# Designing a nanobody against a DUF2442 domain-containing protein

The target is a DUF2442 domain-containing protein from Betaproteobacteria.

Target sequence: MHGIPISHQVRILERSVYGFWVDLGNERLYAAYADFPWFADATIEQISDVRRPSADHLYWPALDVDLAVASLRDPAAFPLIAR

Starting nanobody, numbered sequentially rather than by an antibody scheme: QVQLVESGGGSVQPGESLRLSCQASGRISKIYTMAWYRQAPGKQRELVARILGNLPPVYGDSAWGRFTISRDNTRNTVYLQMTSLNVEDTAVYYCNGFIGLSGSSGQGDQYWGRGTQVTVSS

Computed backbone of the complex, before any changes:
Amino acid sequence: MHGIPISHQVRILERSVYGFWVDLGNERLYAAYADFPWFADATIEQISDVRRPSADHLYWPALDVDLAVASLRDPAAFPLIAR
Amino acid sequence: QVQLVESGGGSVQPGESLRLSCQASGRISKIYTMAWYRQAPGKQRELVARILGNLPPVYGDSAWGRFTISRDNTRNTVYLQMTSLNVEDTAVYYCNGFIGLSGSSGQGDQYWGRGTQVTVSS
């Protein structure tokens, strides 16, 4: 941690062919490509370059993707792709 | 604005084949997913096939082994090759996509076509 509060901490953990894990310090959330399609063709470098400008939001500048942390916790409540 | 337009529907006999096409047009910066859904009378809409990025396609149970989804990125077009059709395949087939617009910040949205009728009867 670079001396920032846990509410602004974020890093990307292991990546698979189906998605990747987001580590927020106090919780770990899985981002499936089926739920967050922007990432399916992204490089590991693009996915790993993530910012947390507030406790509730994540931003990927290389992809220009802004996500609420709540949507990672419960993707079914915020569906982007028809089921 | 994005428009999805399906074509290729029609009436065929059991055992025959059809190929559906769906072309996306408009102010498109990136197509993230393209998919086919269908809805038969009295039934809920169901997934037939989906392409997400470069991942292997996903097929619904009723389509597995008989239908093939493919795409032509140069034409922003997705296809559904249907073989061994039976009467239970009679439905309106809808194109669906998650698509980012030109001139917008990098998010995307879901779009639906108007559908194309496929009728299988003897």

All structures and binding effects described here are computed predictions, not measurements.

## Contacts with the target's tail and helix

Trial 1 makes the change R50Q in the starting design, which is the first template. The binder's R50, in CDR2, hydrogen bonds to the backbone of A82 in the target's C-terminal tail. The variant is predicted to bind far worse and is set aside. No reliable bound structure emerges, perhaps because the shorter, uncharged glutamine cannot reach the backbone as arginine does.

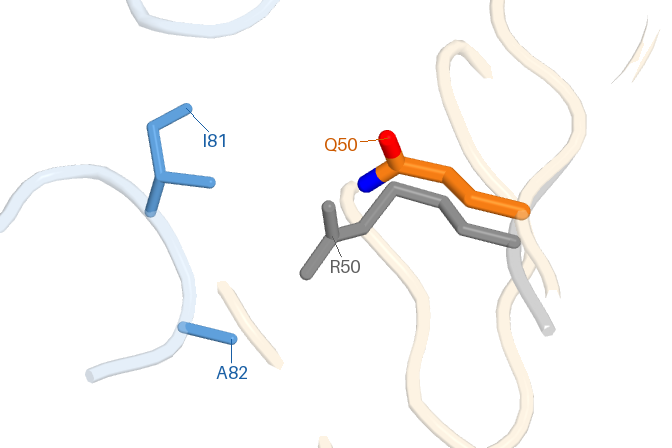
R50Q near target I81 and A82, with the old side chain gray, the new one orange and target residues blue. Only one of the repeated predictions is pictured each time, with dashes for its possible hydrogen bonds; the description keeps to bonds found in a majority of the models.

Trial 2 combines Y32F, G53T and S105P. In the binder, Y32 of CDR1 rests against target P37 and W38, G53 of CDR2 grazes target D41, and S105 of CDR3 has no lasting contact. The combination underperforms the template in silico by a wide margin, and its placement is uncertain. It removes a hydroxyl from the aromatic ring and restricts the backbone in two loops, and any of these effects could be responsible.

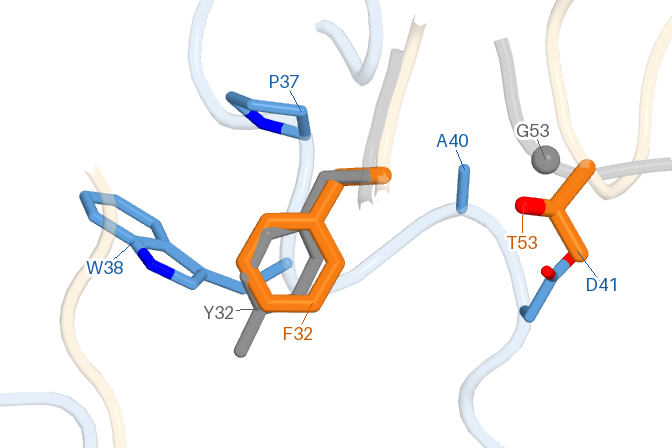
Y32F and G53T, overlaid on the template's pose, with target P37, W38, A40 and D41.

Trial 3 tests Q110R. This CDR3 glutamine lies against target I81 and A82 and hydrogen bonds to the A82 backbone. With arginine, the nanobody is predicted to bind much worse, and its contacts cannot be assigned. A long, positive side chain may be a poor partner for a tail that ends in the target's own R83.

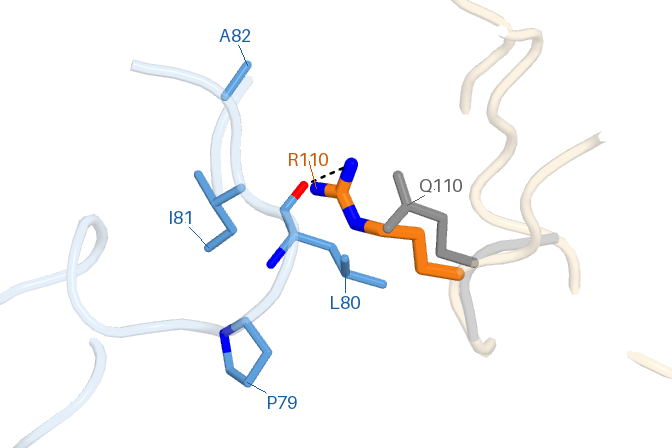
Q110R beside target residues P79 to A82.

In trial 4, G108S replaces a CDR3 glycine that only brushes target W38. The variant strongly underperforms in silico and has no dependable binding geometry. So light a contact does not explain the loss. Glycine can adopt backbone angles that other residues resist, and the loop may need that freedom here.

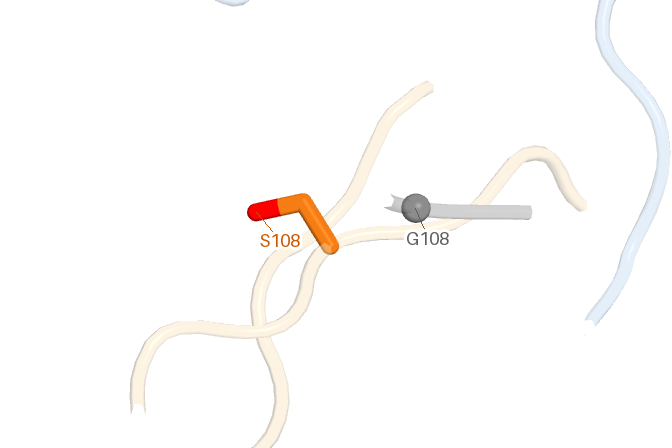
G108S, with no target residue close enough to be drawn.

Trial 5 brings together Y32F, T33D and G106E. The binder's Y32 meets target P37 and W38, its neighbor T33 lightly touches target P37 and I81, and G106 in CDR3 has no regular partner. This design is predicted to bind worse, and the model cannot place it with assurance. An aspartate could be costly beside nonpolar proline and isoleucine, although its effect cannot be separated from the other two.

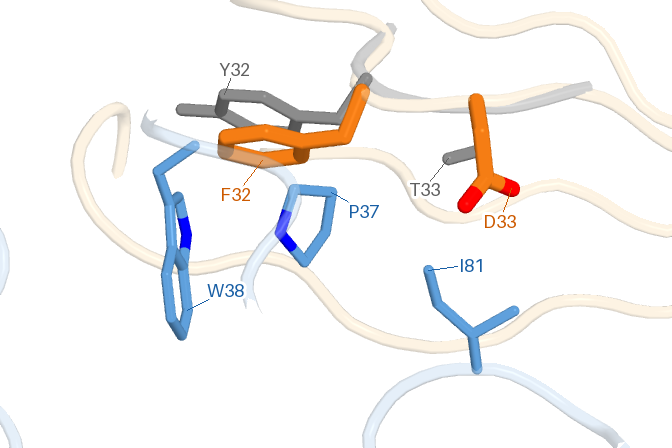
T33D and Y32F, overlaid on the template's pose, with target P37, W38 and I81.

Trial 6 applies L55V, G108A and Q110E. The CDR2 leucine leans on target Y33, the glycine skims target W38, and the glutamine holds the tail at I81 and A82. In silico, the variant underperforms badly, leaving no trustworthy complex to inspect. The result agrees with a need for glycine at binder position 108, but it gives no separate verdict on any of the three changes.

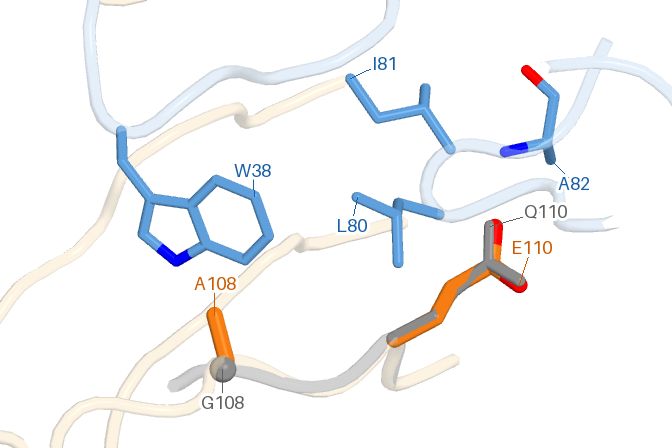
Q110E and G108A, overlaid on the template's pose, with target W38, L80, I81 and A82.

## The binder's face toward Y33, P37 and W38

Trial 7 changes only the binder's tyrosine that covers target P37 and W38, as Y32N. The nanobody is predicted to bind far worse, with no well-defined position on the target. Aromatic rings stack well against both proline and tryptophan, and a small polar amide probably cannot replace that broad surface.

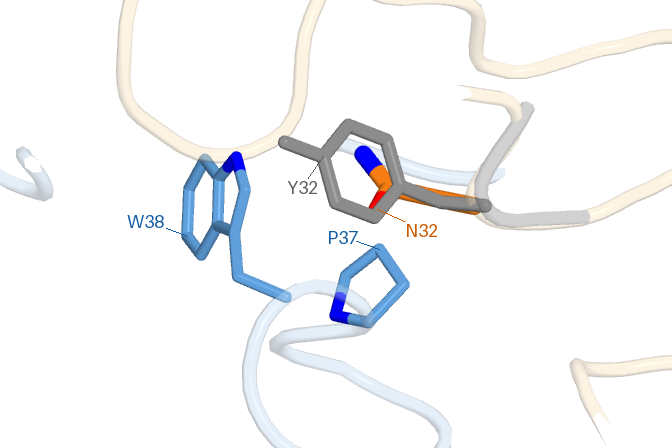
Y32N, overlaid on the template's pose, with target P37 and W38.

Trial 8 introduces L55P where the binder's leucine contacts the ring of target Y33. It underperforms the template heavily in silico, and the bound arrangement is unresolved. Proline has less nonpolar reach, lacks a backbone NH and constrains the chain, so it may both give up the contact and distort CDR2.

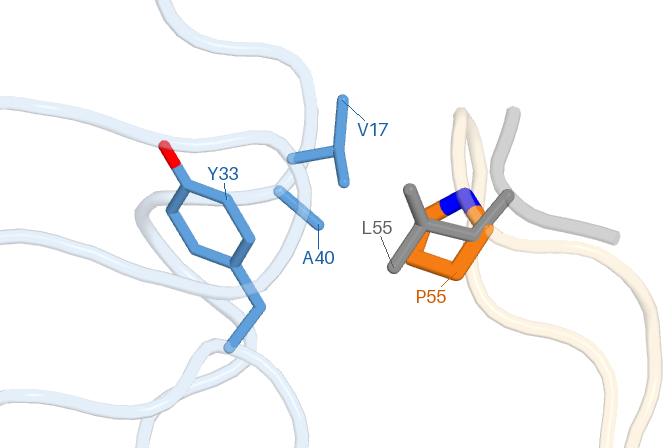
L55P with target V17, Y33 and A40.

Trial 9 makes Y32Q, L52P and F98W. All three original residues touch target P37. The binder's Y32 also meets W38, L52 in CDR2 reaches Y33, A34 and A40, and F98 in CDR3 reaches W38 and L80. The variant is predicted to bind much worse, and no credible complex is obtained. Altering the cover around P37 from several sides may be too disruptive, though the share of each change is unknown.

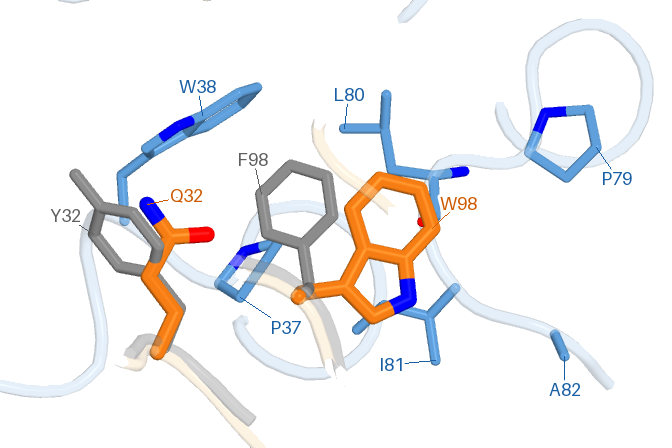
F98W and Y32Q, overlaid on the template's pose, with target P37, W38 and P79 to A82.

Trial 10 joins Y32T, G106H and Q110M. These replace the binder's ring on target P37 and W38, a glycine with no persistent contact, and the amide bonded to the target's A82 backbone. The design underperforms by a large margin in silico and cannot be placed reliably. Threonine lacks the ring and methionine lacks the amide, so either loss could contribute. The starting design remains the template.

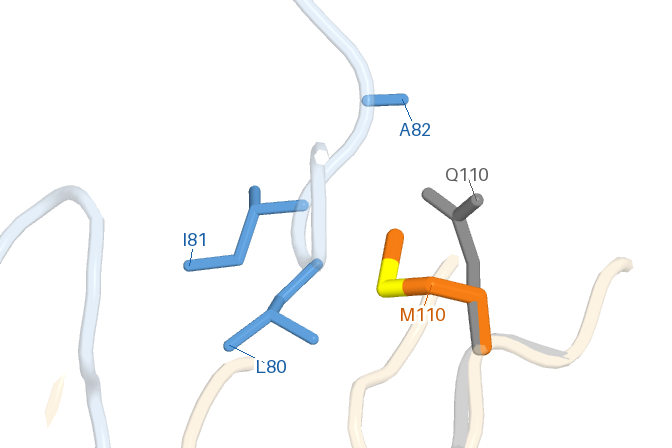
Q110M, overlaid on the template's pose, with target L80, I81 and A82.

## Binder positions 33 and 100 and their surroundings

Trial 11 is T33M, at the CDR1 threonine that makes only glancing contact with target P37 and I81. The variant is predicted to bind better and becomes the template. Methionine settles against I81. Elsewhere, the binder's N54 gains contact with target D41, while its L52 loses contact with A34. A longer, flexible, nonpolar side chain probably fills space beside the isoleucine that threonine leaves open.

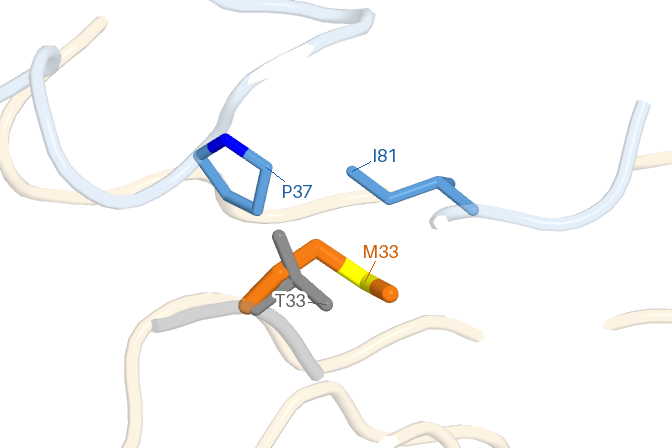
T33M with target P37 and I81.

Trial 12 makes G100R at a CDR3 position with no consistent target contact. This design far outperforms the template in silico and takes its place, carrying both M33 and R100 forward. The arginine lies along target D64, forms a salt bridge with it, and hydrogen bonds to the backbone of L63 and D64. The gain probably comes from engaging a new site, where the guanidinium group can satisfy a carboxylate and backbone oxygens together.

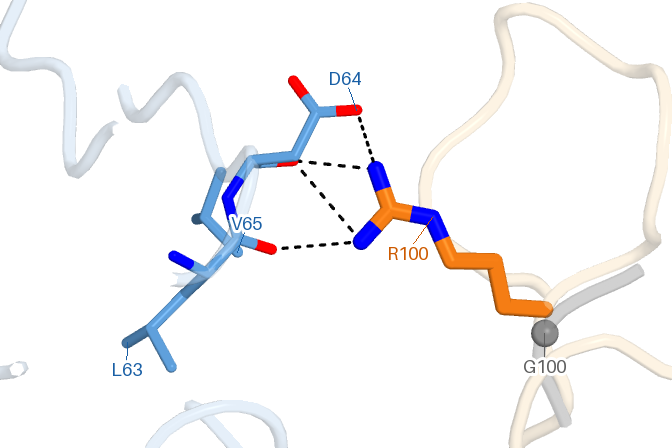
G100R with target L63, D64 and V65.

Trial 13 follows with R100T, replacing the arginine bound to target L63 and D64. The nanobody is predicted to bind worse, so R100 stays. Like the original glycine, threonine makes no sustained contact with the target. This suggests that arginine helps through its reach and charge, and that simply having a side chain here is not enough.

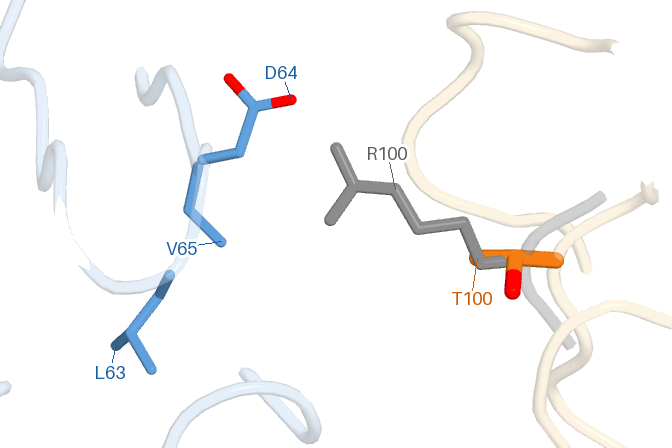
R100T with target L63, D64 and V65.

Trial 14 combines Y32R, N54H and R100K. In the template, Y32 covers target P37 and W38, N54 of CDR2 hydrogen bonds to target D41 through its backbone and side chain, and R100 engages L63 and D64. The variant severely underperforms in silico, with no reliable structure for the complex. Lysine preserves the charge at position 100, but with two other contacts altered, the trial cannot show whether it could stand in for arginine.

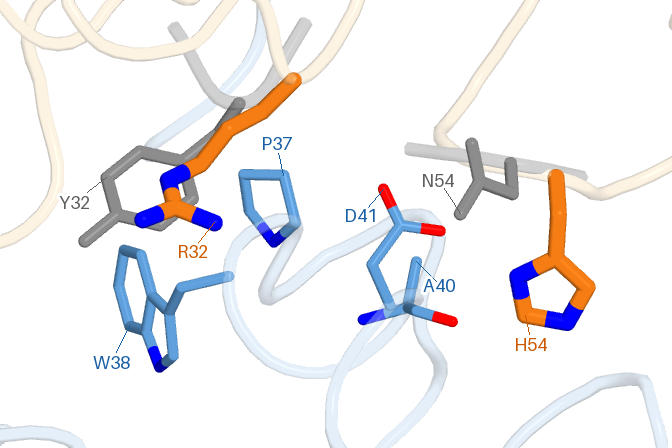
N54H and Y32R with target P37, W38, A40 and D41.

## The CDR2 edge and the flanks of CDR3

Trial 15 enlarges three CDR2 residues through L52Y, G53R and L55F. Beforehand, L52 contacts target Y33, P37 and A40, G53 sits just within reach of A40 and D41, and L55 meets Y33. The design is predicted to bind far worse and is dropped.

New contacts do form. The binder's Y52 touches target A34 and P37 and hydrogen bonds to the A34 backbone, R53 makes a salt bridge with D41, and F55 spreads across Y18, Y33 and A34. However, the binder's N54 loses its hydrogen bonds to D41, and its F98 leaves L80. The added bulk may shift the nanobody, so that attractive new contacts come at the expense of established ones.

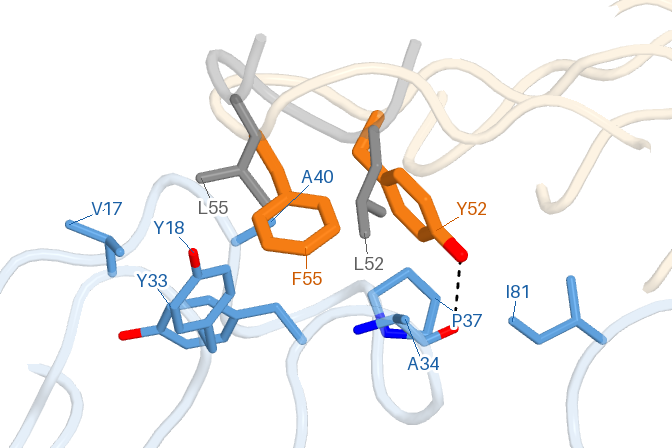
L52Y and L55F with target V17, Y18, Y33, A34, P37 and A40.

Trial 16 tests Q110E alone. In the current template, the glutamine runs along target L80, I81 and A82 and hydrogen bonds to the backbone of L80 and A82. The variant is predicted to bind about as well as the template, which is retained. Glutamate keeps the contacts with I81 and A82, including the A82 bond, but loses L80, while the binder's F98 gains contact with I81. Its similar size and shape probably explain why it is tolerated where arginine was not.

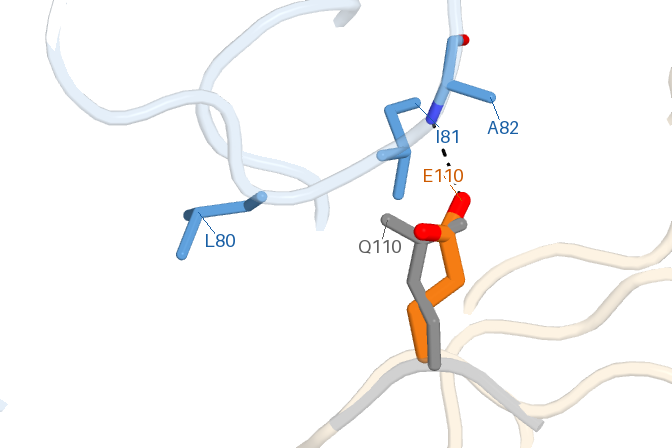
Q110E with target L80, I81 and A82.

Trial 17 makes N54K, Q107N and Q110E. The binder's N54 bonds to target D41, and its Q110 holds L80 to A82. Its Q107, in CDR3, lies against target W38, V65 and D66, with hydrogen bonds to W38 and the D66 backbone. Together the changes underperform in silico and are not kept.

K54 retains its backbone bond to D41 but loses the side-chain one, and no salt bridge appears. The shorter N107 keeps its hydrogen bonds but no longer nestles against D66, while E110 keeps only its I81 contact and A82 bond. Since Q110E alone was neutral, the changes at 54 and 107 are the likelier causes.

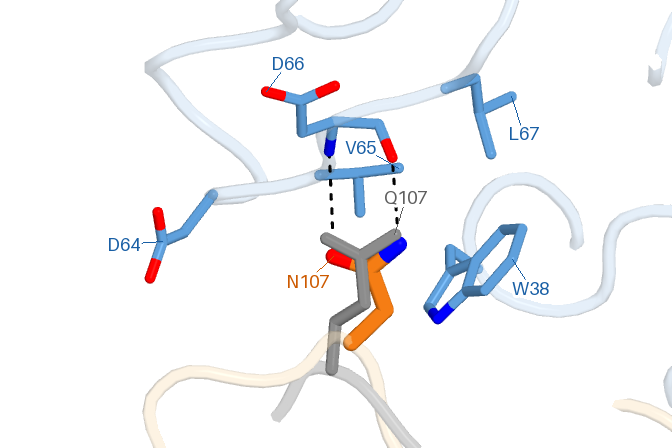
Q107N with target W38 and D64 to L67.

Trial 18 combines L52I, N96V and Q110E. The binder's L52 touches target Y33, P37 and A40, N96 at the base of CDR3 has no stable contact, and Q110 lies along L80 to A82. The variant is predicted to bind better, and all three changes enter the template.

I52 now contacts target A34 and P37, and V96 meets I81. E110 lies against I81 and R83 and hydrogen bonds to the backbone of A82 and R83. In the binder's framework, W112 gains contact with I81 and R83, while Y37 loses its hold on A82, as does R50 of CDR2. The tail appears to resettle with more nonpolar cover around I81. Valine may encourage this, but no variant isolates its contribution.

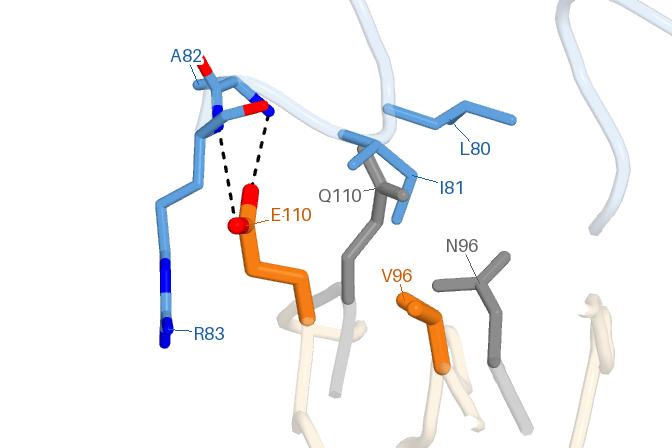
Q110E and N96V with target L80, I81, A82 and R83.

## The interface as a whole

The best design is that of trial 18, which carries T33M, L52I, N96V, G100R and Q110E. It is predicted to bind far better than the starting nanobody, and its interface is modelled with confidence.

Final sequence: QVQLVESGGGSVQPGESLRLSCQASGRISKIYMMAWYRQAPGKQRELVARIIGNLPPVYGDSAWGRFTISRDNTRNTVYLQMTSLNVEDTAVYYCVGFIRLSGSSGQGDEYWGRGTQVTVSS

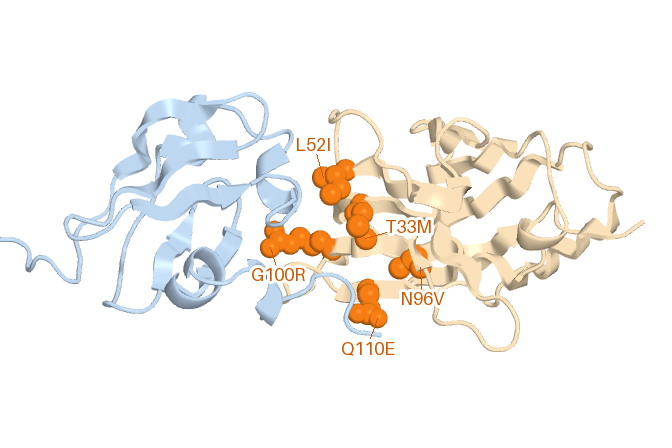
The final complex, with the target pale blue, the binder pale orange and the side chains that differ from the start as orange spheres.

The predictions favor nonpolar cover over the target's exposed hydrophobic residues. Binder Y32 supplies a ring for P37 and W38, F98 meets W38 and L80, and the aliphatic I52 and L55 cover A34, P37 and Y33. Target I81 is surrounded by binder M33, V96 and W112, with methionine's benefit shown on its own.

Around these patches, the predictions favor polar side chains of the right length. Arginine at binder position 100 gives the largest computed gain, reaching target D64 and the neighboring backbone. Binder N54 hydrogen bonds to target D41, which also forms a salt bridge with binder K30 in the final model. Binder Q107 spans target W38, V65 and D66, and either glutamine or glutamate at position 110 can hold the tail's backbone.

The predictions argue against a small polar residue at binder position 32, proline at 55, a short side chain at 100, arginine at 110, replacing G108, and enlarging several CDR2 residues at once. R50 also merits caution, since glutamine there was costly in the starting design, even though its bond to A82 is absent from the final model. Overall, they favor extending side chains toward unused target surface while preserving loop shape and the cover over P37 and W38.